The starting design is a 114-residue nanobody that sits mainly against the strands of its target, an SRPBCC domain-containing protein from a Gammaproteobacteria bacterium.

Target sequence: MSLHNHLELMPSVATRAVTVRVSRQFTGTIECVFDAWLDPVTAGSFLFATDAGEVVRTEIDARIGGRFSFVRRENGTEIRRAGEYLSIDRPHLLAFSLSDNTRKPTDDRVIIELASVGLGSLLVLTHEMGLERYADRHRVESEWRRRLGMLAFICPIPRGAHFSPVQRRSVTLV

Starting design: QVQLVESGGGLVQVGGSLRLSCVVSGSTFSNSLVGWYRQAPGKRREMVADIGAPGSTSYAGSVKGRFTISRDNAKKTSYLQMNNVKPEDTGVYYCRLFARGSYWGQGTQVTVSS

A model of the two together, with the target as the first chain:
Amino acid sequence: MSLHNHLELMPSVATRAVTVRVSRQFTGTIECVFDAWLDPVTAGSFLFATDAGEVVRTEIDARIGGRFSFVRRENGTEIRRAGEYLSIDRPHLLAFSLSDNTRKPTDDRVIIELASVGLGSLLVLTHEMGLERYADRHRVESEWRRRLGMLAFICPIPRGAHFSPVQRRSVTLV
Amino acid sequence: QVQLVESGGGLVQVGGSLRLSCVVSGSTFSNSLVGWYRQAPGKRREMVADIGAPGSTSYAGSVKGRFTISRDNAKKTSYLQMNNVKPEDTGVYYCRLFARGSYWGQGTQVTVSS
Repeated sequence: MSLHNHLELMPSVATRAVTVRVSRQFTGTIECVFDAWLDPVTAGSFLFATDAGEVVRTEIDARIGGRFSFVRRENGTEIRRAGEYLSIDRPHLLAFSLSDNTRKPTDDRVIIELASVGLGSLLVLTHEMGLERYADRHRVESEWRRRLGMLAFICPIPRGAHFSPVQRRSVTLV
Repeated sequence: QVQLVESGGGLVQVGGSLRLSCVVSGSTFSNSLVGWYRQAPGKRREMVADIGAPGSTSYAGSVKGRFTISRDNAKKTSYLQMNNVKPEDTGVYYCRLFARGSYWGQGTQVTVSS
């Protein structure tokens, strides 16, 4: 159940006019980078995990109209991030709504666009939010840069991946 | 070639209504996110409304309750119904398609007069 608004009194200005835009190149393919957003293990490791907490529940219904929920336990407190997939066009576009326990659900939009660049990929992330959050824009940008940095650290080598001699004949020795 | 063509803009009196259309060609449409944005002179382009592939909608607070976004996947068209318009609704209205790529229309002017 989403919490009702228990925040301090907010201005009634409600124009969604704040856009945070970040980009990052990855050495992995657009398919690898795209799929990491929809894989529960990988997504849990870069989106919402912190040094002080770990994701204890992950739900992803990876389809248009499906919902997702990530719960991190940190110092005895559970912090939830949830949303709905508004567009999935693998491997080029992912769009979803985003909310948390401390806010009304659903006015934020996150759009992820991917294109191939050589053997790697370019990710452009756009986060649209209400004008009342203008003061937060630099913090939100910094958080996304950190999250994409964590994604780049774990790509192109997915967790749990290994090379089998049967599957990797002539290219890679592990 | 992906093309987005907005239409239905024009002059409208305060308190009146206007319906904008955005027709998409050259792209799949039913899996897309469609947004309407507006730009007044000297101001940033701002989001007005969007509609996801599942039909989920979102609105800027300044238009909530007055504007309605919809889509017709068979016609590859999004509509923005503008009711009870106000002077601050004046601007160029753009549709934006998020599909395999991000595309903008050329815009349609809406002018609200007394």

All structures and binding outcomes here are computed predictions, not measurements. Numbering runs sequentially along each chain, without an antibody scheme.

In the binder's CDR2, A53 makes a backbone hydrogen bond to target L86, P54 rests on target I64, G65 and L86, S56 hydrogen-bonds to target E84, and D50 pairs with target R109. In CDR1, the N31 backbone hydrogen-bonds to target S87. CDR3 lays F98 over target L93 and I111, while R100 reaches target D89 and H92. Framework residues Y37 and E46 meet target E128 and T15, respectively.

Trial 1 makes D50T, replacing an aspartate that forms a salt bridge with target R109 but lies near the like-charged target E128. With D50T, predicted association with the target deteriorates sharply. No reliable pose emerges, and losing the salt bridge probably costs more than relieving the repulsion gains.

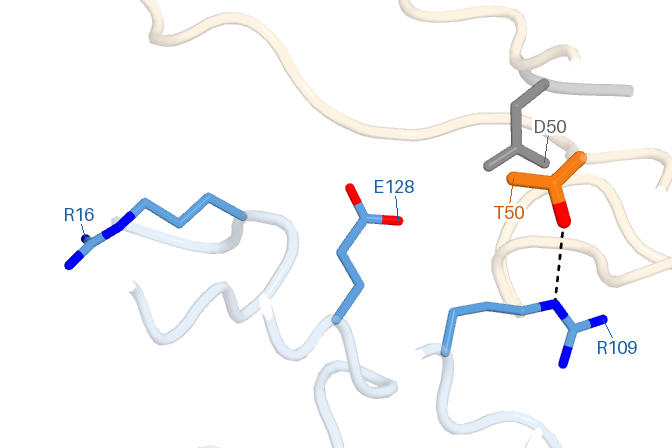
D50T near target R16, R109 and E128, with the old side chain gray, the new one orange and target residues blue. Throughout, dashed lines are the polar contacts of just the one model drawn; the text follows the consensus of the predictions, so the two can differ.

Trial 2, D50W, swaps the same partner of target R109 for a large aromatic. With D50W in place, predicted binding falls steeply. The binder's placement becomes uncertain, suggesting that bulk cannot substitute for the charge pair.

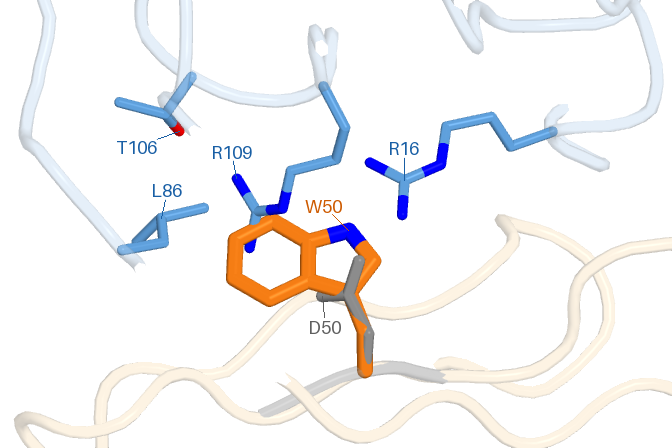
D50W overlaid on the earlier pose, with target R16, L86, T106 and R109.

Trial 3, S58H, changes a CDR2 serine that grazes target D107 and R109. With S58H installed, the design is expected to be an inferior binder. Its pose is unresolved; the ring may be too large for this spot.

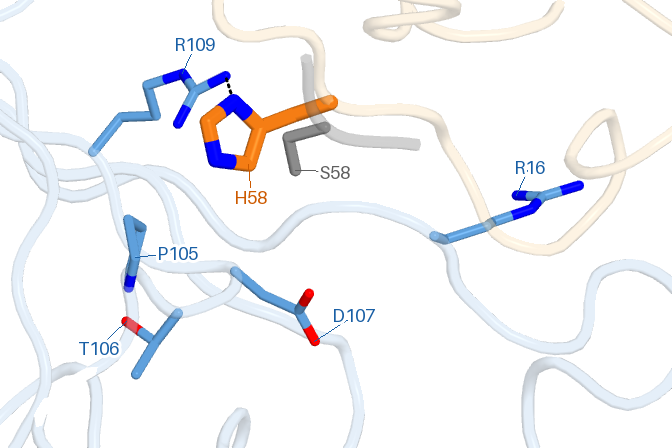
S58H with target R16, P105, T106, D107 and R109.

Trial 4, F98Y, adds a hydroxyl to the ring lying on target L93 and I111. Carrying F98Y, the binder is predicted to bind more readily, and it becomes the working design. Y98 keeps both contacts and reaches target E113, although binder D50 loses its packing on target R109 and binder R100 its backbone hydrogen bond to target D89. Tyrosine plausibly suits a hydrophobic patch with a polar rim.

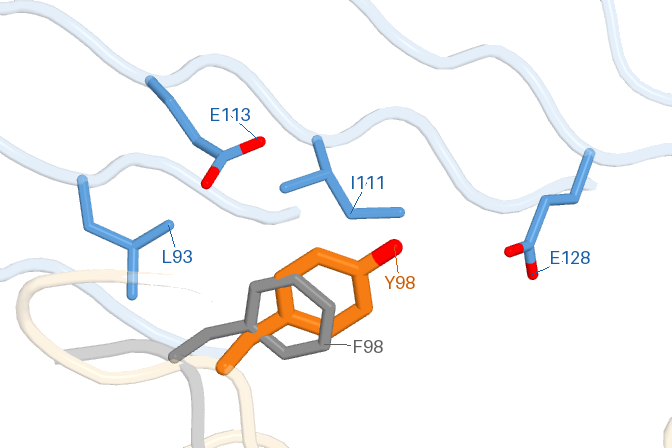
F98Y with target L93, I111, E113 and E128.

Trial 5 combines S32Y in CDR1 with G101R in CDR3. The serine only brushes target L86 and S87, and the glycine target E113. With both mutations, modelled association improves, and both join the working design. Y32 hydrogen-bonds to target D89 and lies against it and target L93, while R101 finds no lasting partner. The pose shifts: binder S58 trades a hydrogen bond to target D107 for packing, binder N31 leaves target I64, and binder Y37 loses its hydrogen bond to target E128. The contacts point toward Y32, but the two effects are not separated.

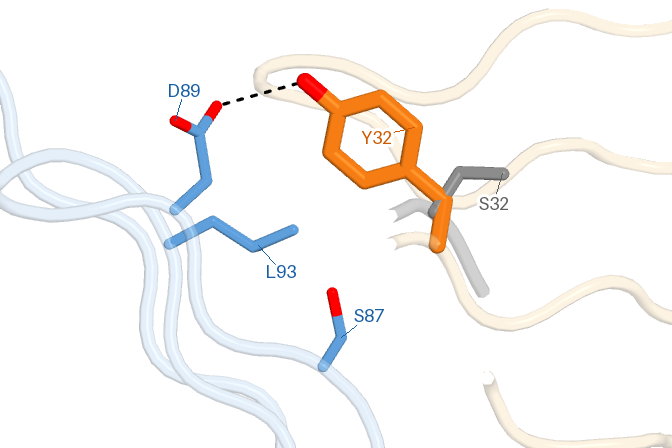
S32Y with target S87, D89 and L93.

Trial 6, Y32L, replaces the tyrosine that now engages target D89 and L93. With Y32L in place, predicted binding falls. Leucine merely skims target S87, D89 and L93, and binder S58 comes away from target D107. The tyrosine's reach and hydroxyl likely matter here.

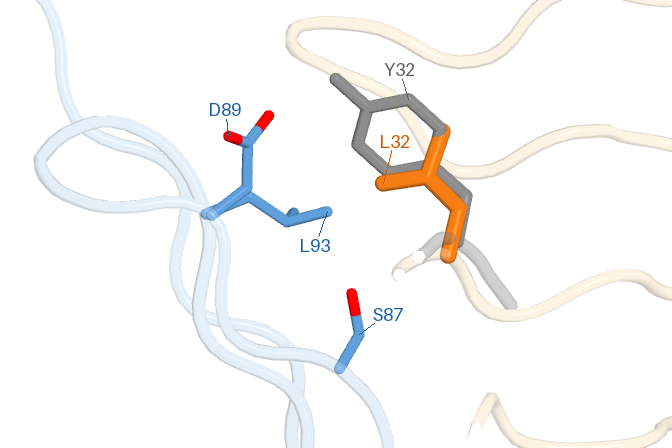
Y32L with target S87, D89 and L93.

Trial 7, P54F, changes the proline seated on target I64, G65 and L86. With P54F installed, the design is expected to be a far inferior binder. It has no dependable pose, perhaps because the site needs proline's compact shape more than extra hydrophobic surface.

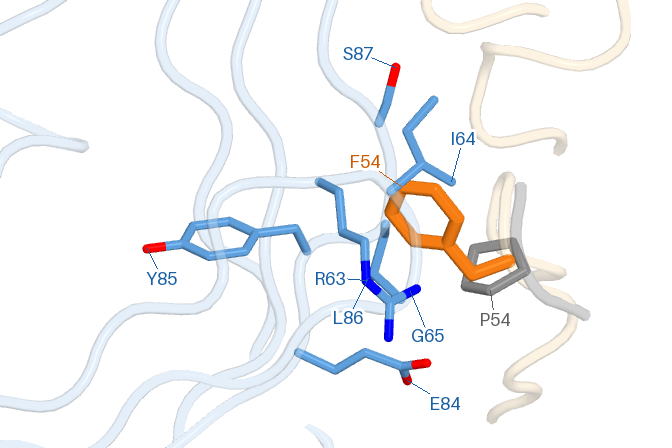
P54F overlaid on the earlier pose, with target residues including I64, G65 and L86.

Trial 8 pairs Y32V with G52L. The tyrosine contacts target D89 and L93, and the CDR2 glycine lightly touches target L86. Carrying both, the binder is predicted to bind much less readily. No clear pose forms. Valine cannot supply the tyrosine's hydrogen bond and leucine may crowd CDR2, so either could contribute.

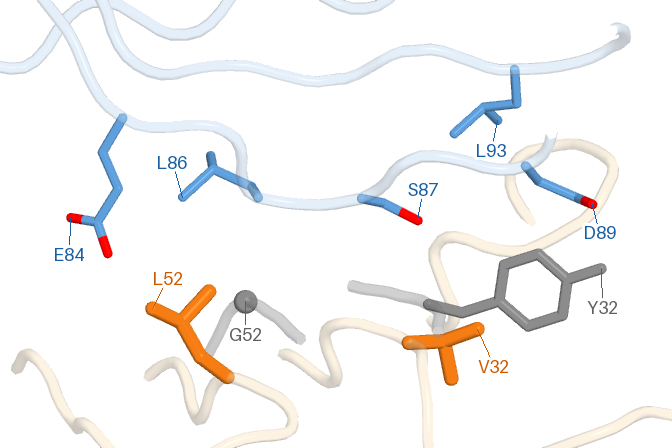
Y32V and G52L with target E84, L86, S87, D89 and L93.

Trial 9 makes P54K and Y98K, replacing the proline on target I64, G65 and L86 and the tyrosine now resting on target I111. With these lysines, computed association deteriorates greatly. The pose is uncertain. Both put charge on largely nonpolar surfaces, a likely cost that cannot be divided between them.

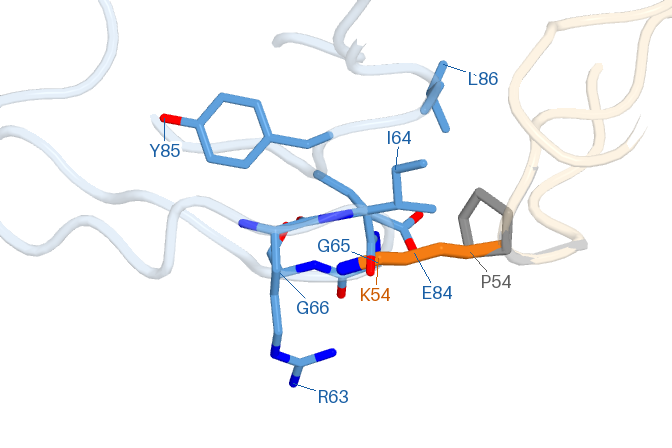
P54K overlaid on the earlier pose, with target residues including I64, G65, E84 and L86.

Trial 10, N31M, alters a residue that holds target S87 through its backbone. With N31M in place, predicted binding stays about level, and the working design keeps N31. Methionine retains that bond and adds contact with target D89, while binder S58 loses its packing on target D107. A backbone contact probably explains the tolerance.

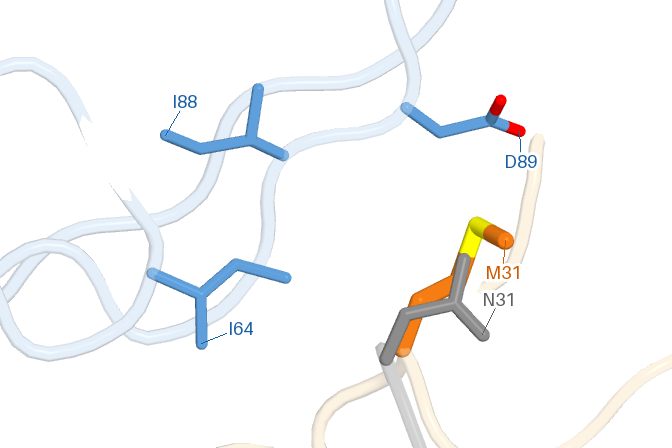
N31M with target I64, I88 and D89.

Trial 11 makes G52L alone, at the glycine beside target L86. With G52L installed, the design is expected to be a much poorer binder. No convincing pose remains even with binder Y32 intact. Leucine may obstruct the neighboring backbone hydrogen bond or distort the loop.

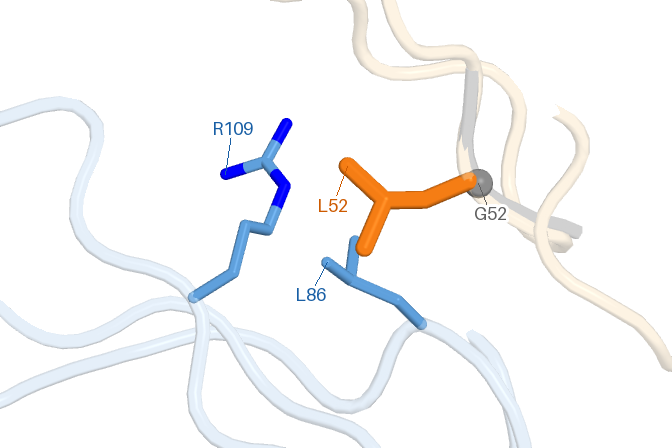
G52L overlaid on the earlier pose, with target L86 and R109.

Trial 12, A99W, enlarges a CDR3 alanine that just reaches target L93. Carrying A99W, the binder is predicted to bind far less readily. Tryptophan finds no stable target contact, and the pose shifts, returning binder N31 to target I64. The bulk may push the binder into a poorer fit.

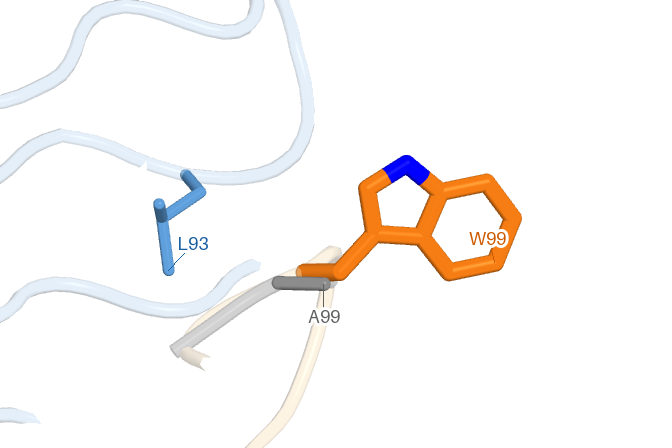
A99W with target L93.

Trial 13 combines P54F, at the proline on target I64, G65 and L86, with S58N, at the serine against target D107. With this pair, modelled association deteriorates severely. The binder cannot be placed reliably. P54F alone already causes a large drop, so the effect of S58N is unknown.

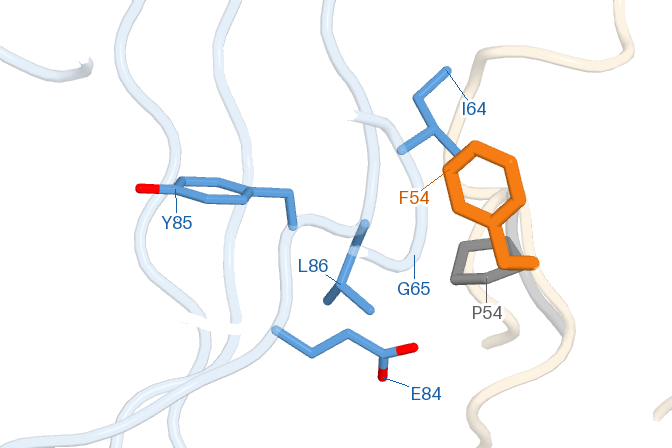
P54F overlaid on the earlier pose, with target I64, G65, E84, Y85 and L86.

Trial 14 makes T57F and A99E, at residues in slight contact with target R109 and L93, respectively. With both in place, predicted binding falls steeply. There is no trustworthy pose, and such marginal original contacts do not explain the loss.

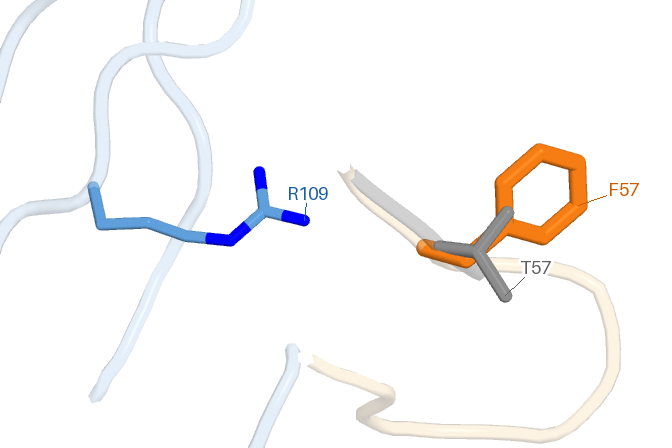
T57F overlaid on the earlier pose, with target R109.

Trial 15 pairs D50E with P54I. The aspartate now forms salt bridges with target R16 and R109, and the proline covers target I64, G65 and L86. With both installed, the design is expected to be a far inferior binder. The pose is undetermined. Charge and hydrophobic character are preserved, which suggests a problem of geometry at one or both sites.

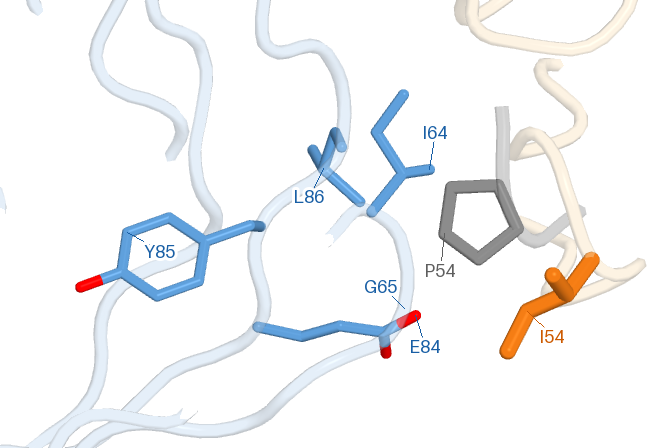
P54I with target I64, G65, E84, Y85 and L86.

Trial 16, P54H, puts a polar ring where proline meets target I64, G65 and L86. Carrying P54H, the binder is predicted to bind much less readily. It settles into no clear pose; like phenylalanine, histidine may be too bulky.

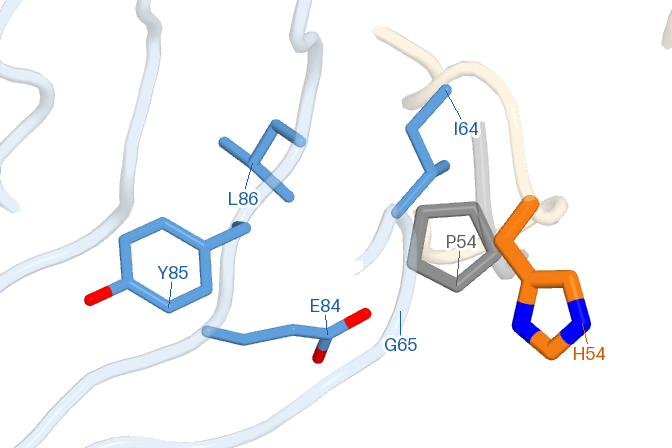
P54H with target I64, G65, E84, Y85 and L86.

Trial 17, P54R, exchanges the proline on that same patch for a long, charged side chain. With P54R, computed association deteriorates sharply. Again the placement is uncertain. Since nonpolar, polar and charged replacements all fare poorly, proline's small size and backbone constraint are the likely requirements.

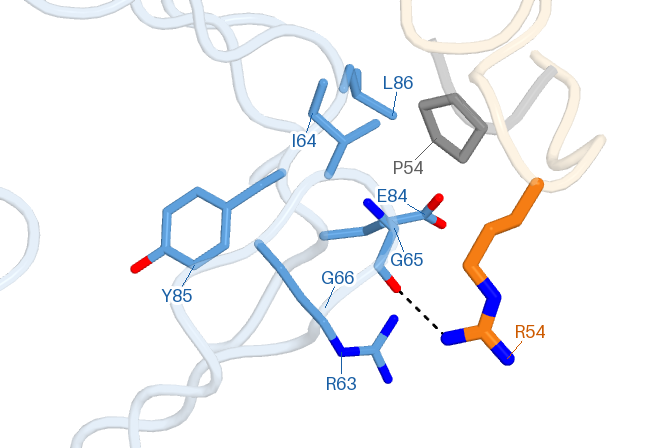
P54R with target residues including R63, I64, G65, E84 and L86.

The best design overall is the working design from trial 5, carrying S32Y, F98Y and G101R. It is predicted to bind far better than the start, with a confidently modelled interface.

Final design: QVQLVESGGGLVQVGGSLRLSCVVSGSTFSNYLVGWYRQAPGKRREMVADIGAPGSTSYAGSVKGRFTISRDNAKKTSYLQMNNVKPEDTGVYYCRLYARRSYWGQGTQVTVSS

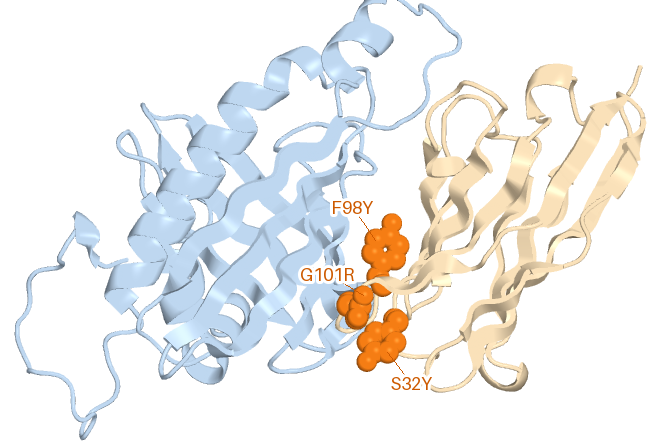
The final complex, with the target pale blue, the binder pale orange and the side chains changed by S32Y, F98Y and G101R as orange spheres.

Against this target, the predictions favor a compact CDR2: glycine at 52, the A53 backbone bonded to target L86, and proline at 54 on target I64, G65 and L86. They favor tyrosines where hydrophobic surface adjoins acidic residues, with binder Y32 on target D89 and L93 and binder Y98 on target I111. Complementary charges complete the modelled interface: binder D50 with target R16 and R109, and the unmutated binder R96 and R100 with target E128 and D89, respectively. Binder position 31 tolerates methionine, and the value of R101 is unestablished. The predictions disfavor replacing P54, removing the charge at 50, trading Y32 for an aliphatic residue, and adding bulk at 52, 58 or 99, where light contact does not appear to mean spare room.